A glycine at the end of a helix sat at the heart of this site, offering bare backbone between a hydrophobic patch and a neighbouring loop. The target was a response regulator receiver domain-containing protein from Aquabacter, and the binder was a nanobody. All structures and binding outcomes here were predicted by a model, and none was measured at the bench.

Target sequence: MSDAPSILICDDEADLAAELGEYMSANGWIAMVATSAPDALAVLEGGVTPTCLLTDLRIAEYDGAELVTAARSLPPALQPQIFVMMTGHVVDASEAADFGVDLLYLKPIDPDAILGDICAALSRRNAGKVEG

Starting nanobody, numbered sequentially rather than by an antibody scheme: QVQLQESGGGLVQAGGSLRLSCAASGQTLSTYNMGWFRQAPGKEREFVALIRWRRGSTYYADSVQGRFTISRDNAETTVYLQMNSLKPEDTAVYYCAAILVQYTGGVTAKRYWGQGTQVTVSS

Computed backbone of the complex, before any changes:
């Protein structure tokens, strides 16, 4: 059963989110956009489980790290497989682990690099499931 | 807009049971995924259980797995949370949520909350 992978993009900058969503769709992904953290969380808590959650660190008055924390508190079957965060300022690479994400990027973003890294992370995760 | 009313909360001794009910006001719940959430004093609201109405699939937080059961009535107007083997850490205000997932132009979800019902588990 080859369902297309899906990505939920959470960013209050709608034009940028839409551009990334169009790029992902052109590459075979089902792209979904939420422009606020409460909307993104409502989607996840409602049982829509994207393959990847990609969130900006700052989403208006909300912190993207809080969204990731809330998503990780869900039952595993309702959690995205890959968590990605984007930020507008320089951060230490070790901070990805502090935010609980698999990938952390400094804006502006190269969509080819992000897609490649997400696919690699997904492949590593699927290999781990087979081995236990 | 759906309106929800919880009932069934109260004071119970550790090890006891309670059943919470969540009734829709004059509307069926078949278009919603229904959930229970809880918030203890000084803590953030946390997920407890979800039922996907159409498929009947149920999901539970690890902390309640095996002790709590979410279910729905045949008339599609009420969702329940059966809480067994209650512990003091289950003490919280419990909220019912109707979650409408919409796929127009992407995916969004709207959450409609009940007013909450207090559950207090004494040691």
């Amino acid at each position: 059963m080859s369902d297309a992978p899906s990505i939920l993009i959470c960013d209050d900058e709608a034009d940028l989110a839409a551009e990334l969503g169009e790029y992902m769709s052109a590459n075979g992904w089902i792209a979904m956009v939420a422009t606020s953290a409460p909307d993104a969380l409502a989607v996840l808590e409602g049982g829509v489980t994207p393959t990847c959650l990609l969130t900006d660190l700052r989403i208006a008055e909300y912190d993207g790290a809080e969204l990731v924390t809330a998503a990780r508190s869900l039952p595993p079957a309702l959690q995205p497989q890959i968590f990605v965060m984007m930020t507008g300022h320089v951060v230490d690479a070790s901070e990805a682990a502090d935010f609980g994400v698999d990938l952390l990027y400094l804006k502006p973003i190269d969509p080819d690099a992000i897609l490649g890294d997400i696919c690699a992370a997904l492949s590593r995760r699927n290999a781990g499931k087979v081995e236990g | 807009q759906v309106q929800l009313q919880e009932s069934g909360g109260g004071l119970v001794q550790a090890g006891g049971s309670l059943r919470l009910s969540c009734a829709a006001s004059g509307q069926t719940l078949s278009t919603y995924n229904m959930g229970w959430f809880r918030q203890a004093p000084g803590k953030e609201r946390e997920f407890v259980a979800l039922i996907r109405w159409r498929r009947g699939s149920t999901y539970y937080a690890d902390s309640v797995q095996g002790r709590f059961t979410i279910s729905r009535d045949n008339a599609e107007t009420t969702v329940y949370l059966q809480m067994n083997s209650l512990k003091p850490e289950d003490t919280a205000v419990y909220y019912c949520a109707a979650i409408l997932v919409q796929y127009t132009g992407g995916v969004t979800a709207k959450r409609y909350w009940g007013q909450g019902t207090q559950v207090t588990v004494s040691s």

At the start, the nanobody's N33 and R52 hydrogen-bonded to the backbone of that glycine, G46, and its neighbour G47, respectively. Binder F47, L50 and Y59 gathered around target L78, while CDR3 covered target M32, A42, V43 and V48. Each trial modified the parent sequence, the best design up to that point.

Trial 1 made the CDR3 swap Y103W, where the tyrosine only grazed target V48. Predicted affinity decreased. The variant could not be placed reliably, and so faint a contact did not explain the loss.

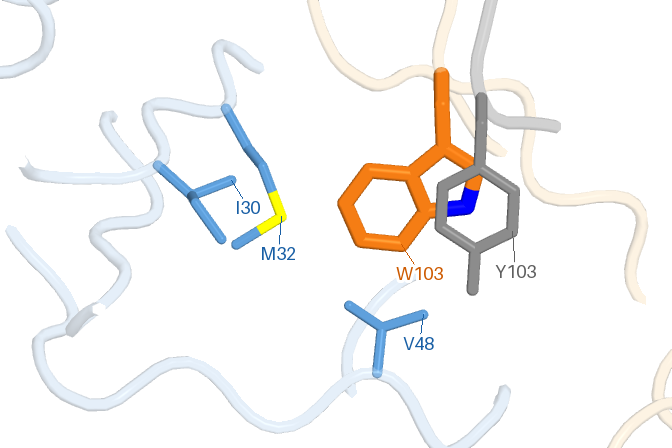
Y103W near target I30, M32 and V48, with the old side chain gray, the new one orange and target residues blue. In every panel, a dashed line is a polar contact in that particular model; only those that persist from model to model count as bonds in the text.

Trial 2 combined I99V, V107I, A109V and R111K in CDR3. The old residues lay against target G46, M32, V43 and A42, and R111 formed a salt bridge with target E45. Together the swaps decreased predicted affinity. No dependable pose emerged, and the blame could not be assigned to any one of them.

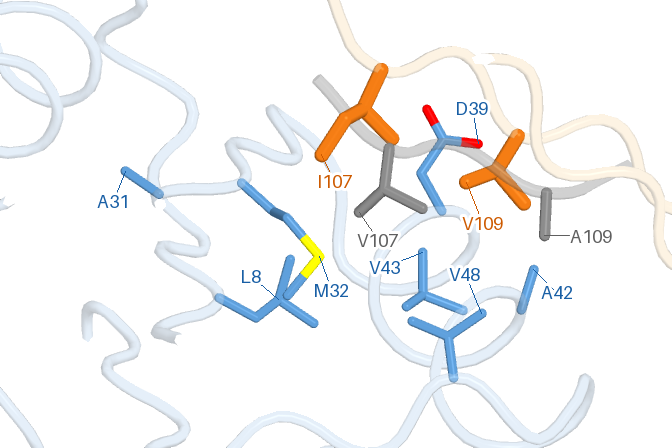
V107I and A109V among target M32, A42, V43 and V48.

Trial 3 tried V107N, replacing a valine that rested on target M32 and V43. The decrease in predicted affinity was large. The binding geometry was uncertain, but a polar amide probably suited this greasy patch poorly.

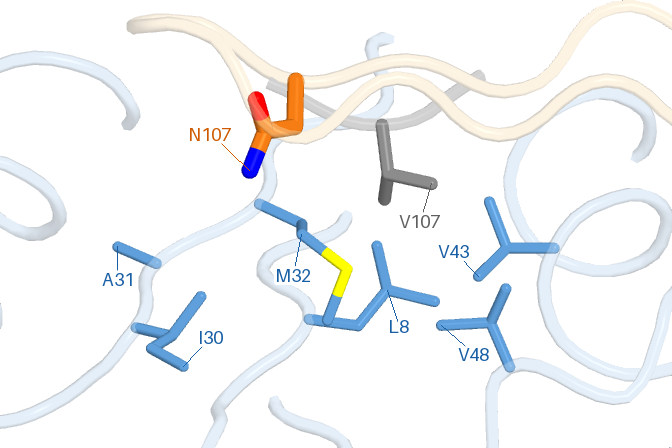
V107N beside target M32, V43 and V48.

In trial 4, R111W replaced the arginine that touched target A42 and paired with E45. Predicted affinity increased, and the swap entered the parent sequence. The tryptophan hydrogen-bonded to the target's A42 backbone and lay over E45 and G46. Elsewhere, binder R52 gained a hydrogen bond to target T49, while framework F37 and F47 lost target E45 and L74, respectively. A flat ring on the helix end was apparently worth more than the salt bridge.

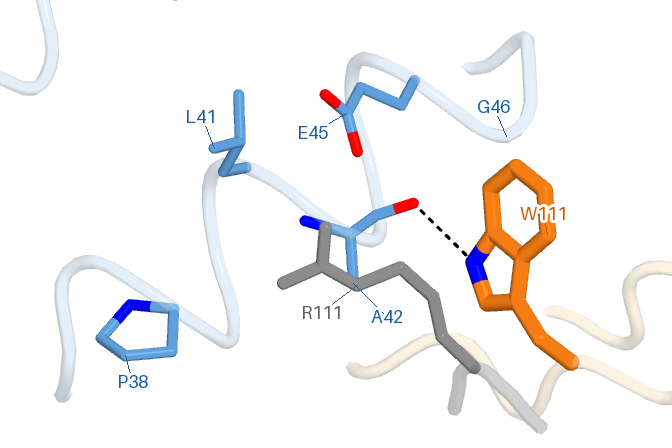
R111W with target A42, E45 and G46.

Trial 5 introduced G106Y at a CDR3 glycine that hardly reached target V33. A large increase in predicted affinity followed, and the tyrosine was kept. It packed against target A14, V33 and T35, probably burying surface that glycine had left open.

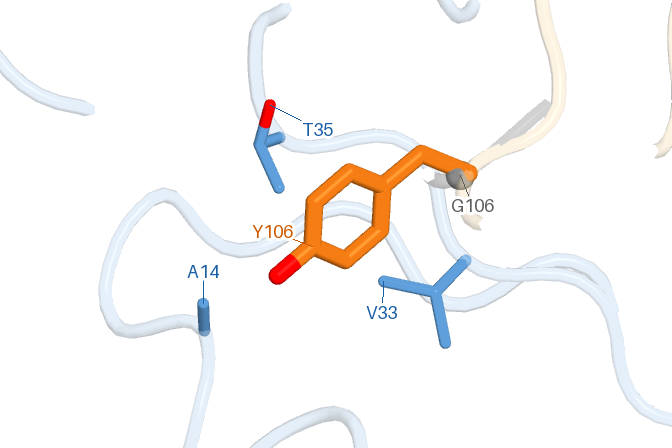
G106Y with target A14, V33 and T35.

Trial 6, W111L, exchanged the ring that covered target E45 and G46 and bonded to the A42 backbone. Predicted affinity decreased sharply. There was no trustworthy pose to inspect, though leucine's lack of both a flat face and a side-chain hydrogen-bond donor was a plausible cause.

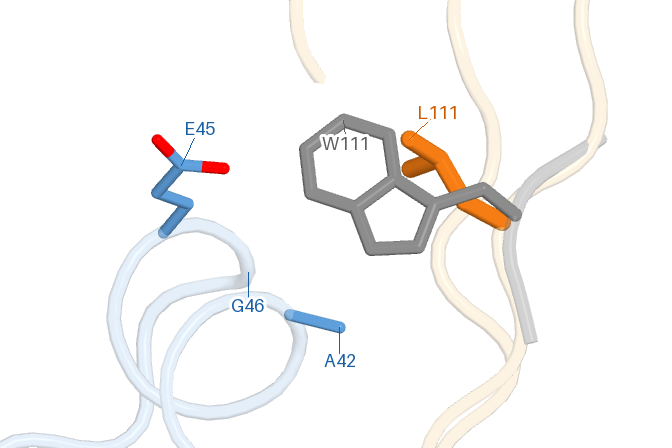
W111L laid onto the earlier design's pose, by target A42, E45 and G46.

Trial 7 brought together W53S, V101I, V107I and W111Y. W53 in CDR2 had no stable partner, V101 touched target V48, V107 touched target M32, A34 and V43, and W111 covered the helix end. Predicted affinity increased, so all four passed into the parent sequence.

S53 remained without a steady contact, and I101 stayed on target V48. I107 met target M32, V43 and V48, preserving a backbone-to-backbone hydrogen bond with V33. Y111 bonded to the backbones of both target A42 and G46, and binder F47 recovered target L74. Fuller hydrophobic packing or the extra hydrogen bond may have helped, but no swap was isolated.

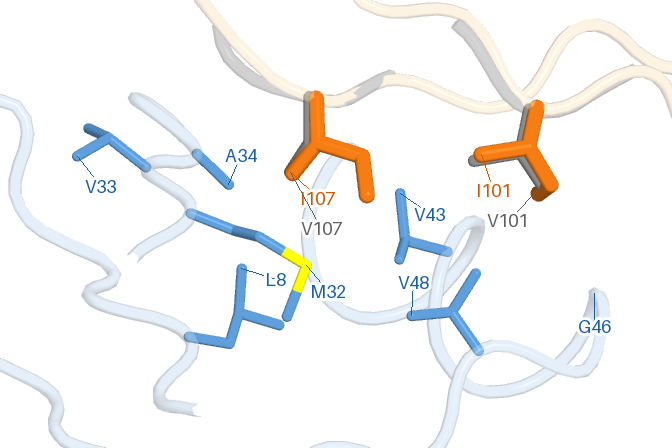
V107I and V101I among target M32, V33, V43 and V48.

Trial 8 applied Y106D to the tyrosine lying across target A14, V33 and T35. This decreased predicted affinity. Aspartate held only V33, presumably covering less surface while bringing a charge against a nonpolar side chain.

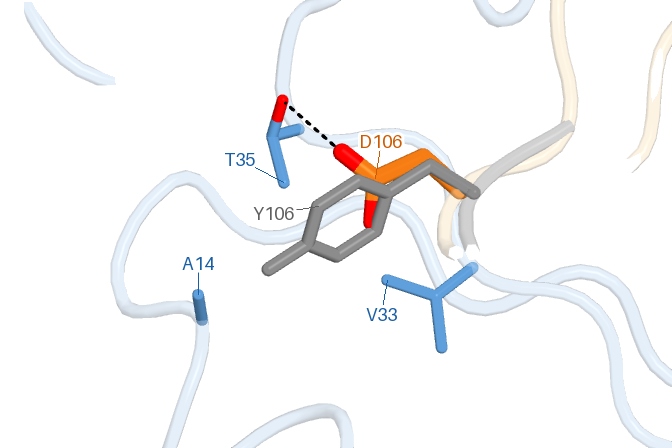
Y106D with target A14, V33 and T35.

Trial 9 repeated Y103W in the current parent sequence, where Y103 had no persistent contact. Predicted affinity was essentially unchanged, and the swap was not adopted. The tryptophan reached target I30, A31 and M32, while binder F47 lost target L74. Gain and loss may have cancelled, and the contrast with trial 1 suggested that the surrounding sequence mattered.

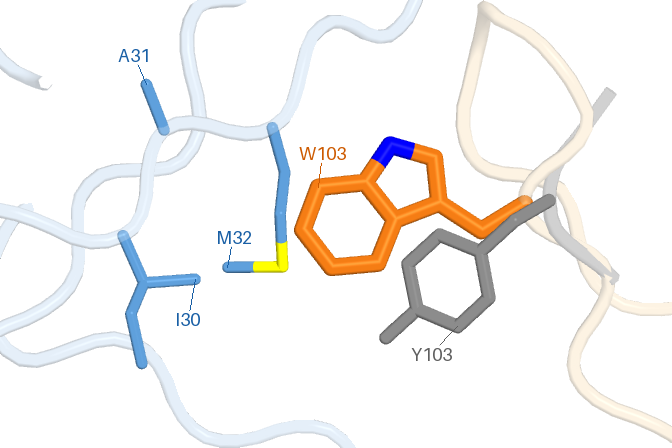
Y103W beside target I30, A31 and M32.

Trial 10, Y106S, returned to the ring covering target A14, V33 and T35. Predicted affinity showed a large decrease. Serine merely brushed target V33, A34 and T35, and binder F47 slipped off target L74. The small polar side chain seemed unable to replace the ring's packing.

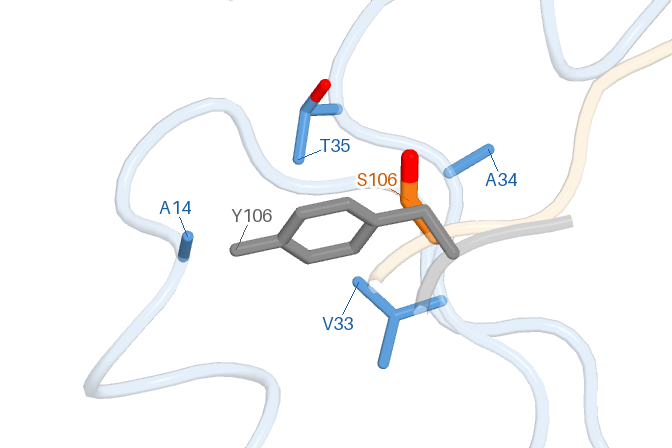
Y106S with target A14, V33, A34 and T35.

Trial 11 moved to CDR1 with N33H, at the asparagine bonded to the backbone of target G46. Predicted affinity decreased steeply, and the model found no convincing arrangement of the complex. The bulkier histidine may not have fitted such a close approach to the backbone.

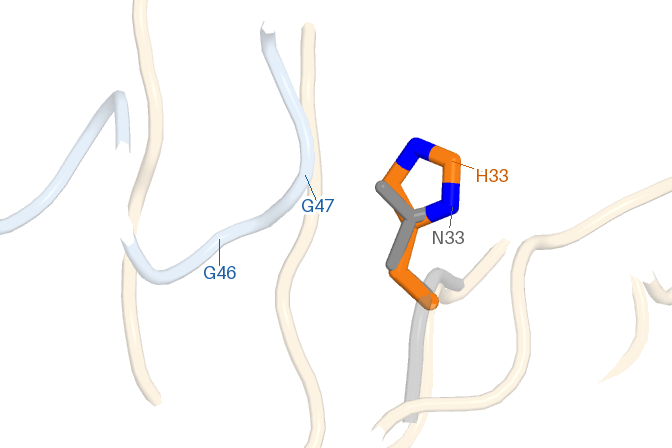
N33H laid onto the earlier design's pose, by target G46 and G47.

In trial 12, R52K changed the CDR2 arginine that hydrogen-bonded to target T49 and the G47 backbone. Predicted affinity held about level, and the parent sequence kept arginine. Lysine retained the backbone bond and leaned on G47, suggesting that the T49 bond was dispensable.

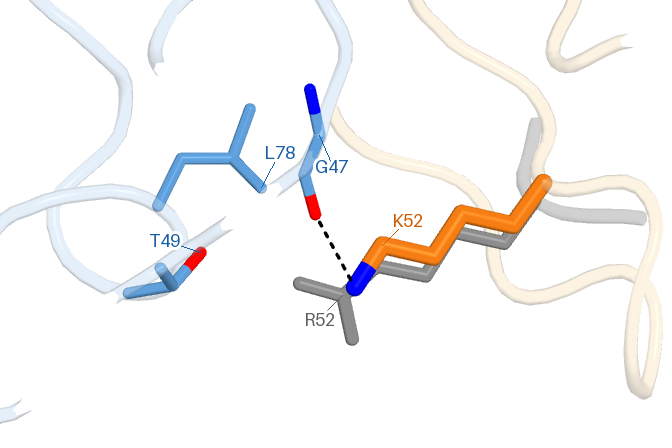
R52K near target G47, T49 and L78.

Trial 13 made Y111D, at the tyrosine bonded to the backbones of target A42 and G46. The result was a large decrease in predicted affinity. Aspartate scarcely reached A42. Binder R52 and I107 also lost target T49 and V48, although binder F37 and T108 picked up target E45 and D39. A short carboxylate cannot donate hydrogen bonds to carbonyls, and it may have been repelled by nearby E45.

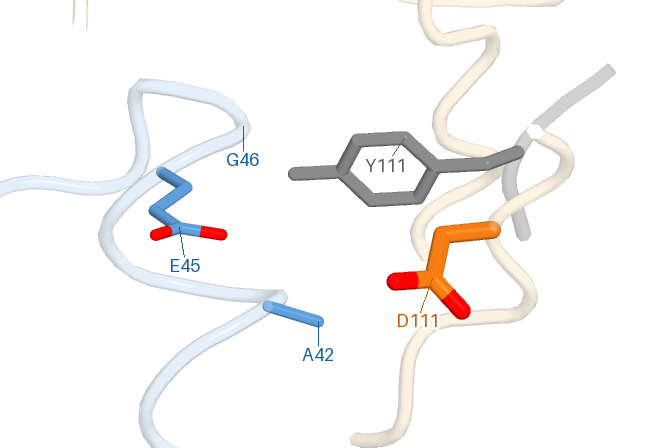
Y111D with target A42, E45 and G46.

Trial 14 tested L50I in CDR2, where leucine bridged target G46 and L78. Predicted affinity decreased. Isoleucine kept only G46, and binder F47 lost target L74. Branching closer to the backbone probably cost the side chain its reach to L78.

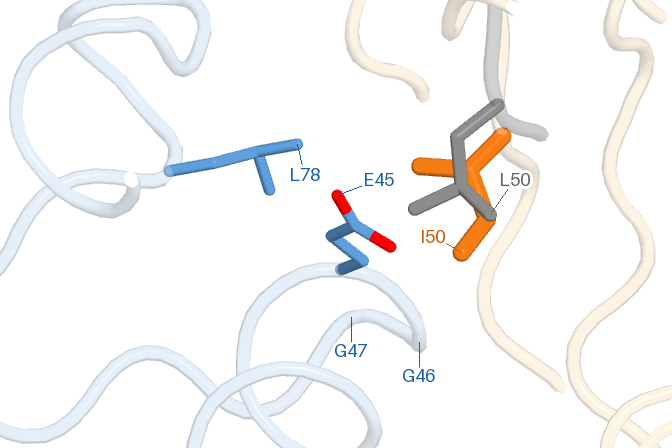
L50I near target G46, G47 and L78.

Trial 15, Y106G, restored the original glycine where tyrosine met target A14, V33 and T35. Predicted affinity decreased greatly. Only a glancing contact with V33 remained, mirroring trial 5 and supporting a need for side-chain packing here.

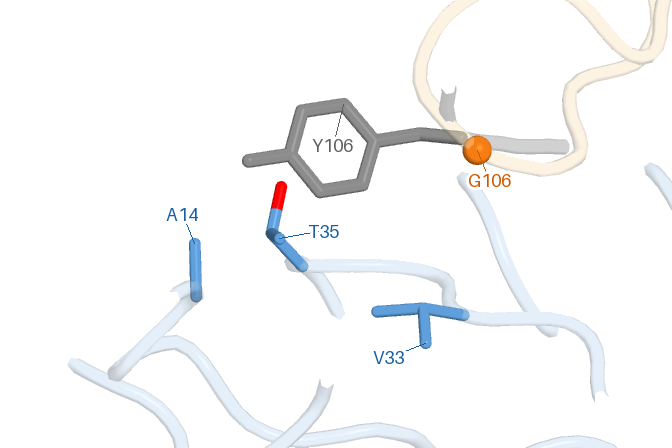
Y106G with target A14, V33 and T35.

Trial 16 made Y59W at the CDR2 tyrosine resting on target A77 and L78. There was a large decrease in predicted affinity. Tryptophan touched the same pair, so local contacts did not explain it. Binder F47 and R52 lost target L74 and T49, perhaps signalling a shifted fit, though each loss had been tolerated separately.

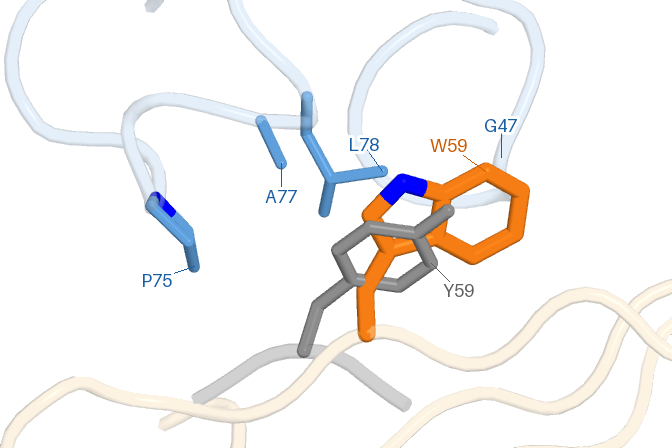
Y59W near target P75, A77 and L78.

Trial 17, Y106V, put valine in place of the ring spanning target A14, V33 and T35. Predicted affinity stayed about the same, and tyrosine was retained. Valine packed against V33 alone, as aspartate had, so a nonpolar contact with V33 seemed to matter more than breadth of coverage.

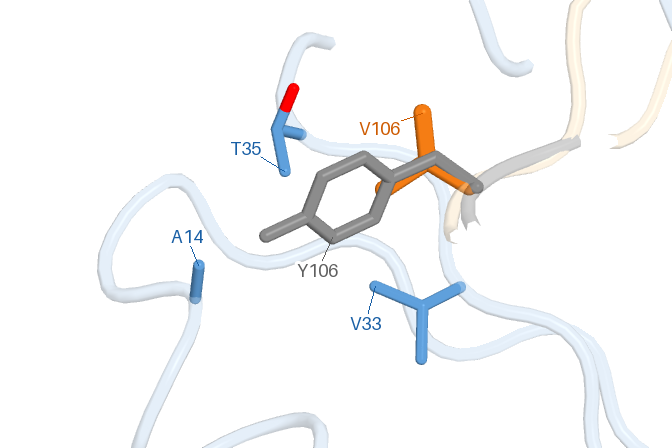
Y106V with target A14, V33 and T35.

The best design overall came from trial 7 and carried W53S, V101I, G106Y, V107I and R111Y relative to the start. Its predicted affinity was far higher than the starting nanobody's, and its interface was modelled with confidence.

Final nanobody: QVQLQESGGGLVQAGGSLRLSCAASGQTLSTYNMGWFRQAPGKEREFVALIRSRRGSTYYADSVQGRFTISRDNAETTVYLQMNSLKPEDTAVYYCAAILIQYTGYITAKYYWGQGTQVTVSS

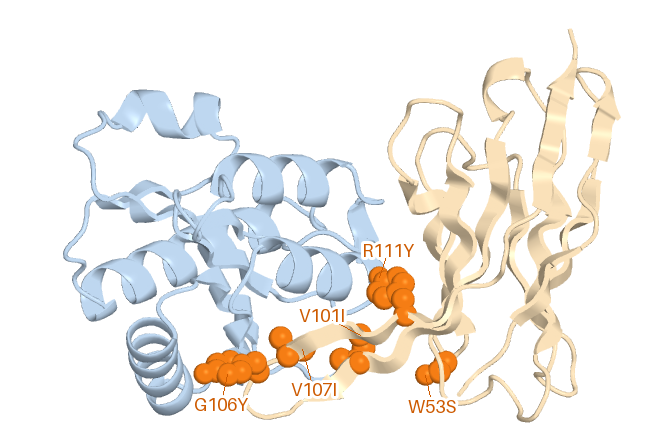
The final complex, with the target pale blue, the binder pale orange and side chains that differ from the start as orange spheres.

The predictions favored a binder that gripped the exposed backbone around target G46 and packed hydrophobically on either side. For the grip, they preferred asparagine at binder position 33, arginine or lysine at 52, and an aromatic hydrogen-bond donor, tyrosine or tryptophan, at 111. On one flank they favored tyrosine or valine at 106 against target V33, with aliphatic residues at 101 and 107 over target M32, V43 and V48. On the other, they favored keeping binder L50 and Y59 against target L78. The choices to avoid, by these predictions, were glycine, serine or aspartate at 106, asparagine at 107, leucine or aspartate at 111, and even the seemingly mild N33H, L50I and Y59W.